Student: What surface does this antibody Fv cover on its target, a NifU family protein from an Actinomycetes bacterium?

Target: MSEQATLIEGNLTDLSTALAADGYRLSVADVSAHGLRLDIEALSDACPDCLVPPPVMETIVRAAIPDADRFTTIDITYPEAATTHG

Starting design: VH: QVQLVQSGAEVKKTGSSVKVSCKASGYDFDKYFTHWVRQAPGQALEWMGHFFIYFDTTKYNDKFKGRVTLTVDRSMSTAYMELSSLRSEDTAMYYCKTSPNFEEYWGQGTMVTVSS VL: DIVMTQSPDSLAVSLGERATINCKSSQSLLSDEFGLGALTWYQQKPGQPPKLLIYWASLLDSGVPDRFSGSGSGTDFTLTISSLQAEDVAVYYCQNYYKHTSTFGQGTKVEIK

In silico complex, binder last:
């Protein structure tokens, strides 16, 4: 994991903690100069209606990262089970 | 197209059990939650529980603890709700529900009437 | 247990006028990390299963007309129909779905005045 990925994970600690409480694991899959790829994995205790839809999640992620505007793309992969209400 | 088709209406006596089926098509049944919700005539909706098929795990509303059993048959893409020790208060419309691809789908409902 | 209380129990509104339904939860539904209330609104017509209208207090489900809107994020939530249409006659339910539990409000019946 790159130093950039470690810094991004640090910025996302509060979000990761909230997601873990609902049975989801957030991880940084890839960081480039202008791209960010995140993965959300459902765990066995996942709450089916406890995620916001991807566009709302991107807004939250951008708000948590200093200089998030450098990322022209933030790609957040949802688990299939979490494609319910949101 | 996603479709949930439930079994037909049931008339049961108090103390017996009922098993309602919910056959799924049009999506990958094994990857999603299936929820069960009931509604007594003229009353509010009541969540009974869900089955998270991917991990083969369940959660139940504590008000039904011990009386509700949720199961699935993956080969038939069918979910089941069994309610035991039936009481007259269990007279209700029973629904299954799922939400693949951010869209919510409900079965047509199964009326269960419980009489002495 | 989170208790969901709707008001009023029934509401009569003239066609084209605004209908407002309130829902109060016994504890806060605010997600600090998402900034949204964990509250869903359903519409139910006689003989039909419920239809999802709004989730996360204010996000419209796909295909729901723009005259429907939701607000609130803590304990006090509102569903608004800006211009009531004949097809909007139904019972409306609020629901929380928080930490793998779910409870519904008692429902609000909306009728044409």
């Amino acid at each position: 994991m790159s130093e950039q990925a470690t810094l991004i994970e640090g910025n996302l600690t509060d979000l990761s903690t909230a997601l873990a409480a609902d049975g989801y694991r957030l991880s940084v899959a890839d960081v480039s100069a202008h791209g960010l790829r995140l993965d959300i994995e459902a765990l066995s205790d996942a709450c089916p209606d406890c995620l916001v839809p991807p566009p709302v999640m991107e807004t939250i992620v951008r708000a948590a990262i200093p200089d998030a505007d450098r990322f022209t793309t933030i790609d957040i992969t949802y688990p299939e089970a979490a494609t319910t209400h949101g | 197209q996603v479709q949930l088709v439930q079994s037909g209406a049931e008339v049961k006596k108090t103390g017996s059990s009922v098993k309602v089926s919910c056959k799924a098509s049009g999506y990958d049944f094994d990857k999603y939650f299936t929820h069960w919700v009931r509604q007594a005539p003229g009353q509010a909706l009541e969540w009974m529980g869900h089955f998270f098929i991917y991990f083969d795990t369940t959660k139940y509303n504590d008000k039904f603890k011990g009386r509700v059993t949720l199961t699935v048959d993956r080969s038939m893409s069918t979910a089941y709700m069994e309610l035991s020790s039936l009481r007259s208060e269990d007279t209700a419309m029973y629904y299954c529900k799922t939400s693949p691809n951010f869209e919510e789908y409900w079965g047509q409902g199964t009326m269960v009437t419980v009489s002495s | 247990d989170i208790v969901m209380t709707q008001s009023p129990d029934s509401l009569a509104v003239s066609l084209g006028e605004r209908a407002t339904i309130n829902c109060k939860s016994s504890q806060s539904l605010l997600s600090d990390e998402f900034g949204l209330g964990a509250l869903t609104w359903y519409q139910q017509k006689p003989g039909q299963p419920p239809k999802l209208l709004i989730y996360w207090a204010s996000l419209l489900d796909s295909g729901v007309p723009d005259r429907f809107s939701g607000s609130g994020s803590g304990t006090d939530f509102t569903l608004t129909i800006s211009s009531l249409q004949a097809e909007d006659v139904a019972v409306y339910y609020c629901q929380n779905y928080y930490k793998h539990t779910s409870t519904f409000g008692q429902g609000t019946k909306v009728e044409i005045k």

Tutor: Mostly loops, including the C-terminal tail, along with parts of two helices. Numbering is sequential along each chain, and binder residues are marked VH or VL. All structures and binding effects here are computed, not measured. Each design is compared with the template, the best design so far.

Student: Would VL p.Leu59Val disrupt binding?

Tutor: Yes, severe disruption is predicted. VL Leu59 in CDR-L2 rests against target Pro53. Shorter, branched valine may fail to reach that ring, but the mutant has no reliable pose to check.

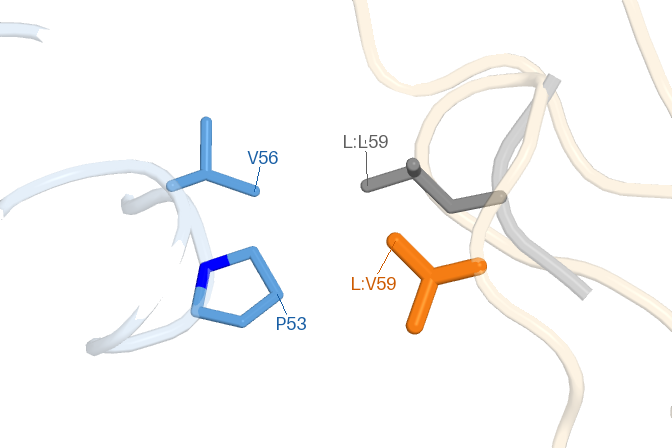
VL p.Leu59Val near target Pro53 and Val56, with the old side chain gray, the new one orange and target residues blue. Each close-up shows one of several predicted models, with close polar atoms joined by dashes; the description keeps to bonds found in a majority of the models.

Student: Would VH p.Asn101Asp hurt how the binder sticks?

Tutor: Yes, it's predicted to hurt badly. VH Asn101 in CDR-H3 hydrogen-bonds to target Thr83 through its backbone, which aspartate could also do. The mutant cannot be placed with confidence, so the contacts leave this unexplained.

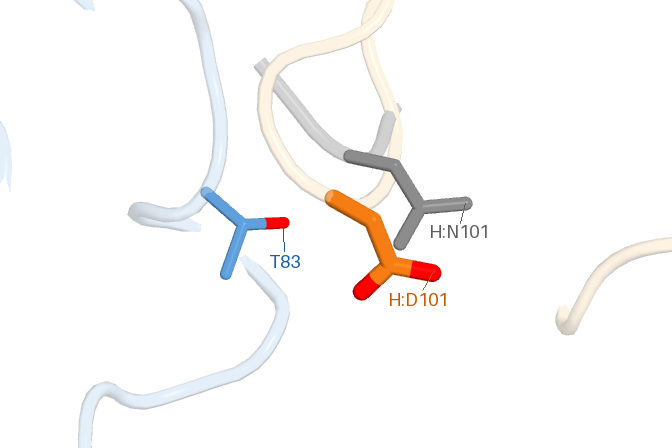
VH p.Asn101Asp beside target Thr83.

Student: Would VL p.Phe34Val bind better or worse than the template?

Tutor: Far worse, by prediction. VL Phe34 in CDR-L1 covers a hydrophobic patch of target Val52, Met57 and Ile60. No dependable pose emerges with valine, which is probably too small to span it.

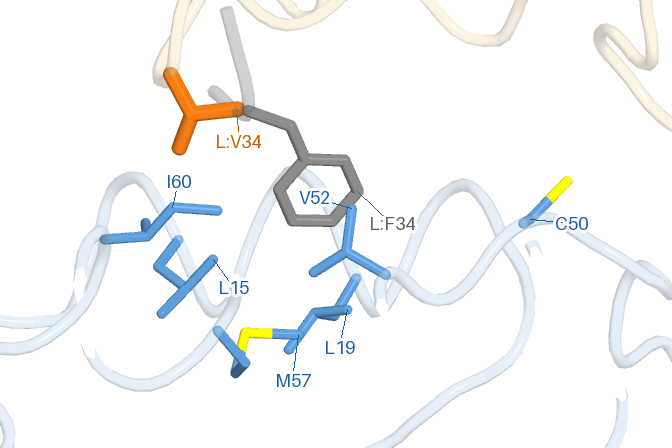
VL p.Phe34Val with target Val52, Met57 and Ile60.

Student: True or false: VL p.Glu33Val would favor binding.

Tutor: True, as modelled. VL Glu33 in CDR-L1 lies against target Ala18 and Asp14, putting two negative charges close together. Valine instead touches Leu15 and Ala18. Trading repulsion for nonpolar contact likely outweighs the lost hydrogen bond from VL His100 to the target Asp45 backbone. VL Val33 enters the template.

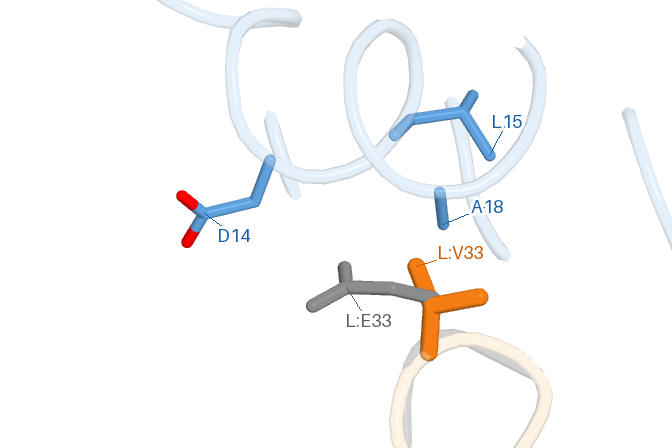
VL p.Glu33Val with target Asp14, Leu15 and Ala18.

Student: What would you anticipate from VH p.Phe52Val?

Tutor: A predicted decline. VH Phe52 in CDR-H2 touches target Ala81, while valine holds no lasting contact. VH Phe33 also loses target Ala46, and VH Thr57 its hydrogen bond to the Ser44 backbone. The neighboring loops may settle differently, and new contacts from VH Phe102 to target Val52 and Pro53 apparently don't compensate.

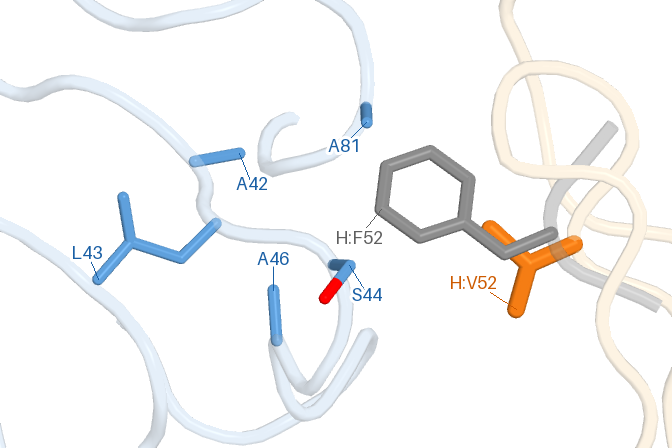
VH p.Phe52Val with target Ser44, Ala46 and Ala81.

Student: Is VH p.Phe52Tyr / VL p.Val33Leu a favorable change?

Tutor: No, it's predicted to be strongly unfavorable. VH Tyr52 meets target Ala42 instead of Ala81, while VL Leu33 keeps Leu15 and Ala18. The shifted ring is a plausible cause, but neither mutation is isolated.

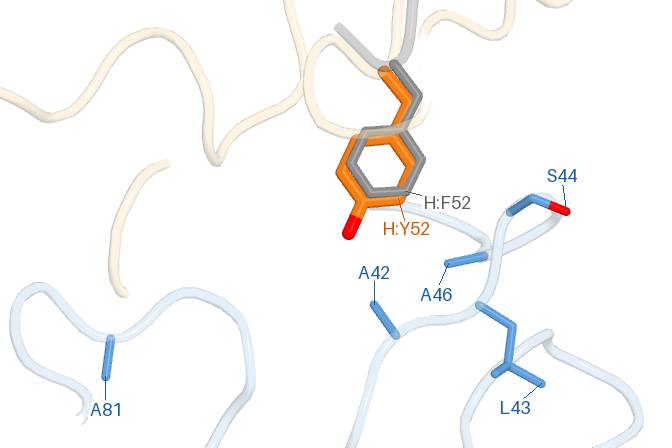
VH p.Phe52Tyr with target Ala42 and Ala81.

Student: Would VH p.Phe55Ser disrupt binding?

Tutor: Yes, modelled binding weakens. VH Phe55 in CDR-H2 lies across target Ala42, Leu43 and Ser44, and serine keeps only Ser44. VH Phe102 gains target Pro53 and Pro54, and VL His100 regains its Asp45 bond, but the ring's broad coverage seems to matter more.

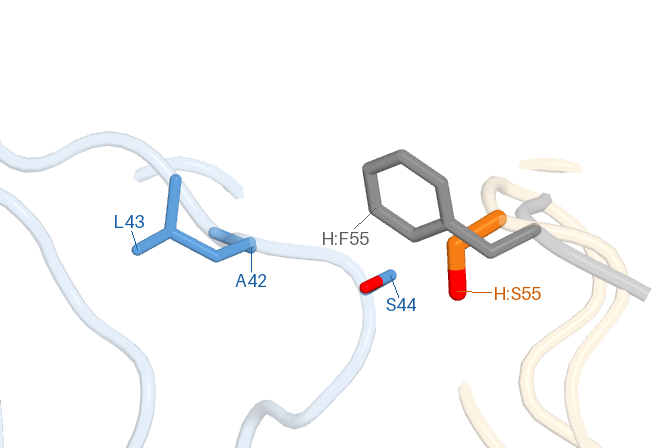
VH p.Phe55Ser with target Ala42, Leu43 and Ser44.

Student: Would VL p.Ser31Lys hurt?

Tutor: No, it's expected to help. VL Ser31 in CDR-L1 has no persistent contact, whereas the long, positive lysine forms a salt bridge with target Asp22. That likely suits this acidic helix, and the bond from VL His100 to target Asp45 returns too. The template now includes VL Lys31.

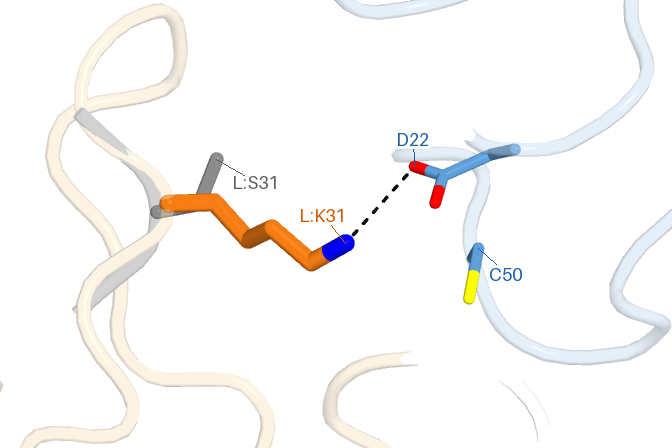
VL p.Ser31Lys with target Asp22 and Cys50.

Student: Would VL p.Phe34Tyr / p.Tyr97Phe bind better or worse?

Tutor: Better, in the prediction. VL Tyr34 still covers target Val52, Met57 and Ile60. VL Phe97 in CDR-L3 keeps target Asp49 and adds Cys50, perhaps fitting closer without the hydroxyl. VH Phe102 also gains a backbone-to-backbone hydrogen bond with target Gly86. The credit can't be divided, and both mutations join the template.

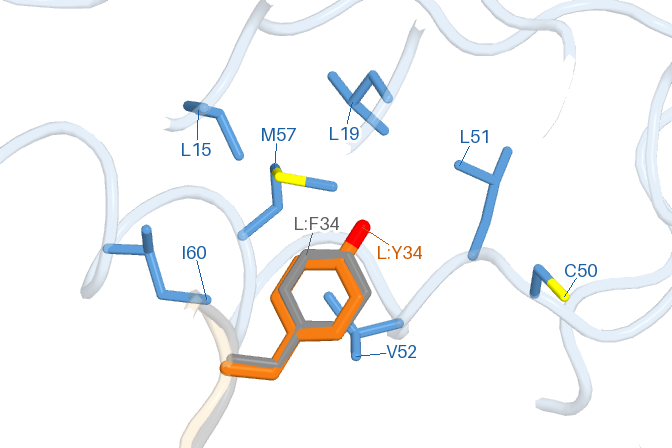
VL p.Phe34Tyr with target Val52, Met57 and Ile60.

Student: True or false: VL p.Trp56Met would favor binding.

Tutor: False; it's predicted to disfavor binding greatly. VL Trp56 in CDR-L2 lies against target Cys50, Leu51 and Val52 and hydrogen-bonds to the Leu51 backbone. Methionine keeps Cys50 and Val52 but loses Leu51 entirely. It has neither the flat ring nor the NH donor, so being hydrophobic seems insufficient.

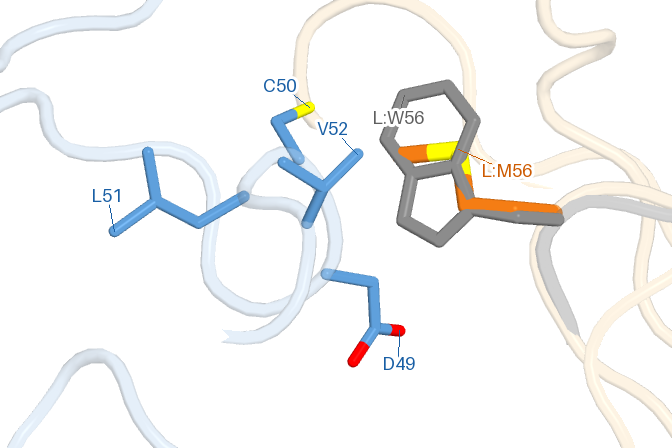
VL p.Trp56Met with target Cys50, Leu51 and Val52.

Student: What would you anticipate from VH p.Phe55Tyr / p.Asn101Asp?

Tutor: Essentially no predicted change, so the template stays. VH Tyr55 preserves the contacts with target Ala42, Leu43 and Ser44 and adds a hydrogen bond to the Ala42 backbone. VH Asn101 no longer has a steady contact in this template, nor does aspartate. Its earlier penalty may depend on the surrounding design, or tyrosine may offset it.

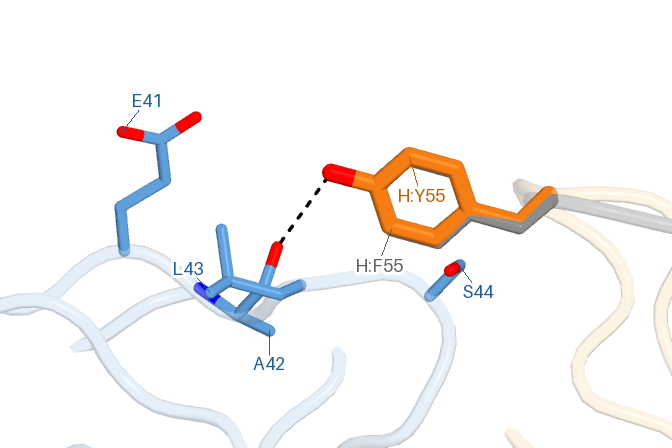
VH p.Phe55Tyr with target Ala42, Leu43 and Ser44.

Student: Is VH p.Tyr32Gln / p.Phe52Pro favorable?

Tutor: It's modelled as neutral and isn't kept. In CDR-H1, VH Gln32 replaces tyrosine's packing against target Glu80 and Ala81 with a hydrogen bond to the Glu80 backbone. VH Pro52 gives up Ala81. Meanwhile VL Tyr34 bonds to the target Cys50 backbone and VL His100 touches Asp45. Gains may balance losses, so VH Phe52 isn't indispensable in every setting.

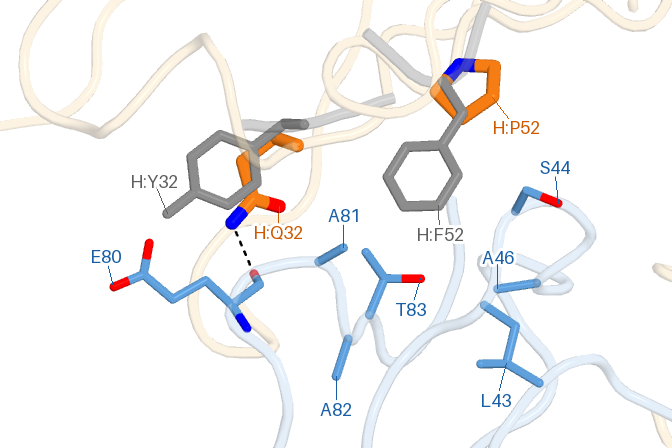
VH p.Tyr32Gln / p.Phe52Pro with target Glu80 and Ala81.

Student: Would VL p.Tyr55Thr disrupt binding?

Tutor: No, predicted binding looks undisturbed, and the template stands. Framework residue VL Tyr55 touches target Pro53 and His85 and hydrogen-bonds to the His85 and Gly86 backbones. Threonine loses all of this, and VL Tyr34 loses target Ile60. The contacts don't explain the tolerance, though bonds to a possibly mobile tail may be worth little.

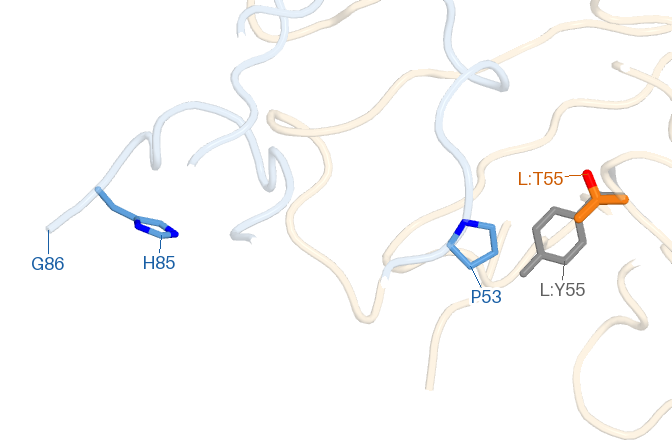
VL p.Tyr55Thr with target Pro53, His85 and Gly86.

Student: Would VH p.Phe33Tyr / p.Phe52Ile hurt?

Tutor: Yes, it's expected to. VH Phe33 in CDR-H1 contacts target Ala46, Pro48 and Thr83. Tyrosine keeps Pro48 and bonds to the Ala46 backbone, but loses Thr83. VH Ile52 leaves target Ala81 and only grazes Ser44 and Ala46. Reduced packing may outweigh the new bond, and either mutation could be responsible.

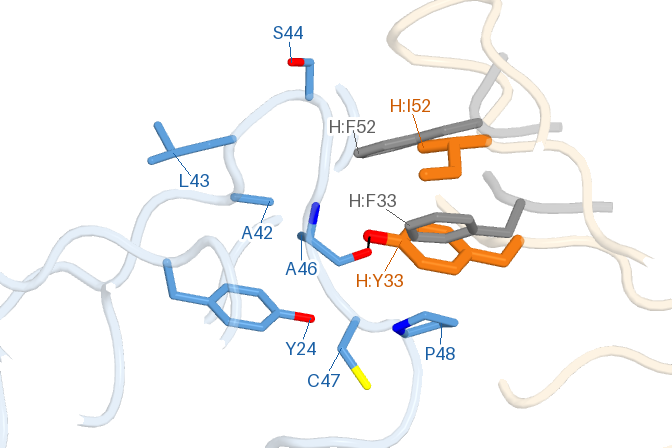
VH p.Phe33Tyr / p.Phe52Ile with target Ser44, Ala46 and Pro48.

Student: Would VL p.Tyr34Leu / p.Tyr55Ser bind better or worse?

Tutor: Worse, as computed. VL Leu34 retains only Ile60 of the target's hydrophobic patch, and VL Ser55 just brushes His85. VL Val33 gains target Asp14, but the bonds from VL Trp56 to Leu51 and VH Phe102 to Gly86 disappear. Since threonine is tolerated at VL position 55 and valine fares badly at 34, I suspect the missing ring at 34, though this pair can't prove it.

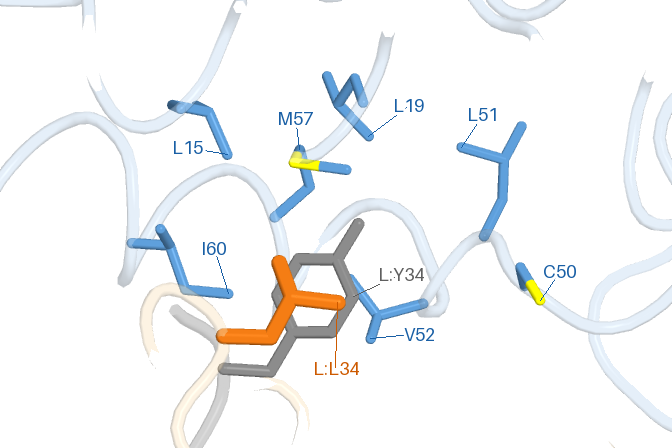
VL p.Tyr34Leu with target Val52, Met57 and Ile60.

Student: True or false: VH p.Glu104Lys / VL p.Lys31Ser would favor binding.

Tutor: False; a large loss is predicted. VH Glu104 in CDR-H3 only skims target His85, and lysine forms a salt bridge with Asp49. But VL Ser31 gives up the Asp22 bridge, and VH Lys31 loses its packing against target Glu80. Undoing a helpful mutation probably costs something, and VH Lys104 may add harm despite its new bridge.

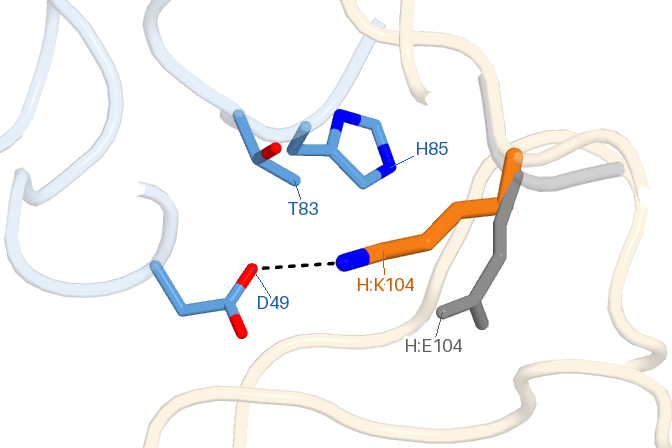
VH p.Glu104Lys with target Asp49 and His85.

Student: Which design is best overall?

Tutor: The one carrying VL p.Ser31Lys / p.Glu33Val / p.Phe34Tyr / p.Tyr97Phe, with VH unchanged. It's predicted to bind far better than the start, with a confidently modelled interface.

Final design: VH: QVQLVQSGAEVKKTGSSVKVSCKASGYDFDKYFTHWVRQAPGQALEWMGHFFIYFDTTKYNDKFKGRVTLTVDRSMSTAYMELSSLRSEDTAMYYCKTSPNFEEYWGQGTMVTVSS VL: DIVMTQSPDSLAVSLGERATINCKSSQSLLKDVYGLGALTWYQQKPGQPPKLLIYWASLLDSGVPDRFSGSGSGTDFTLTISSLQAEDVAVYYCQNFYKHTSTFGQGTKVEIK

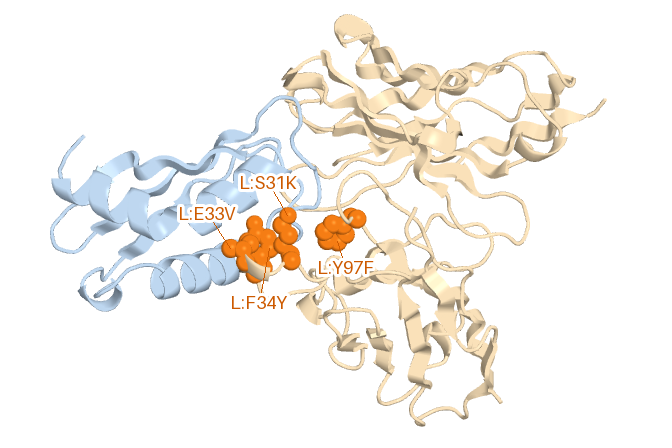
The final complex, with the target pale blue, the binder pale orange and side chains that differ from the start as orange spheres.

Student: So what does this target want from a binder?

Tutor: Along the helix from target Asp14 to Asp22, the predictions favor lysine at VL 31 and a small nonpolar residue at VL 33, avoiding negative charge near Asp14. They favor an aromatic ring at VL 34 over target Val52, Met57 and Ile60. Along the central loop, they favor VL Trp56 at target Leu51, VL Leu59 at Pro53 and, alongside VL Tyr34, VL Phe97 at Asp49 and Cys50.

In VH, they favor a ring at 55 across target Ala42 to Ser44, with phenylalanine the safest choice at 33 and 52. Aspartate at VH 101 is risky, whereas VL 55 can spare its ring. Above all, the predictions argue against shrinking the side chains at VL 34, 56 and 59 or VH 55, and against assuming that an extra hydrogen bond or salt bridge makes a better design.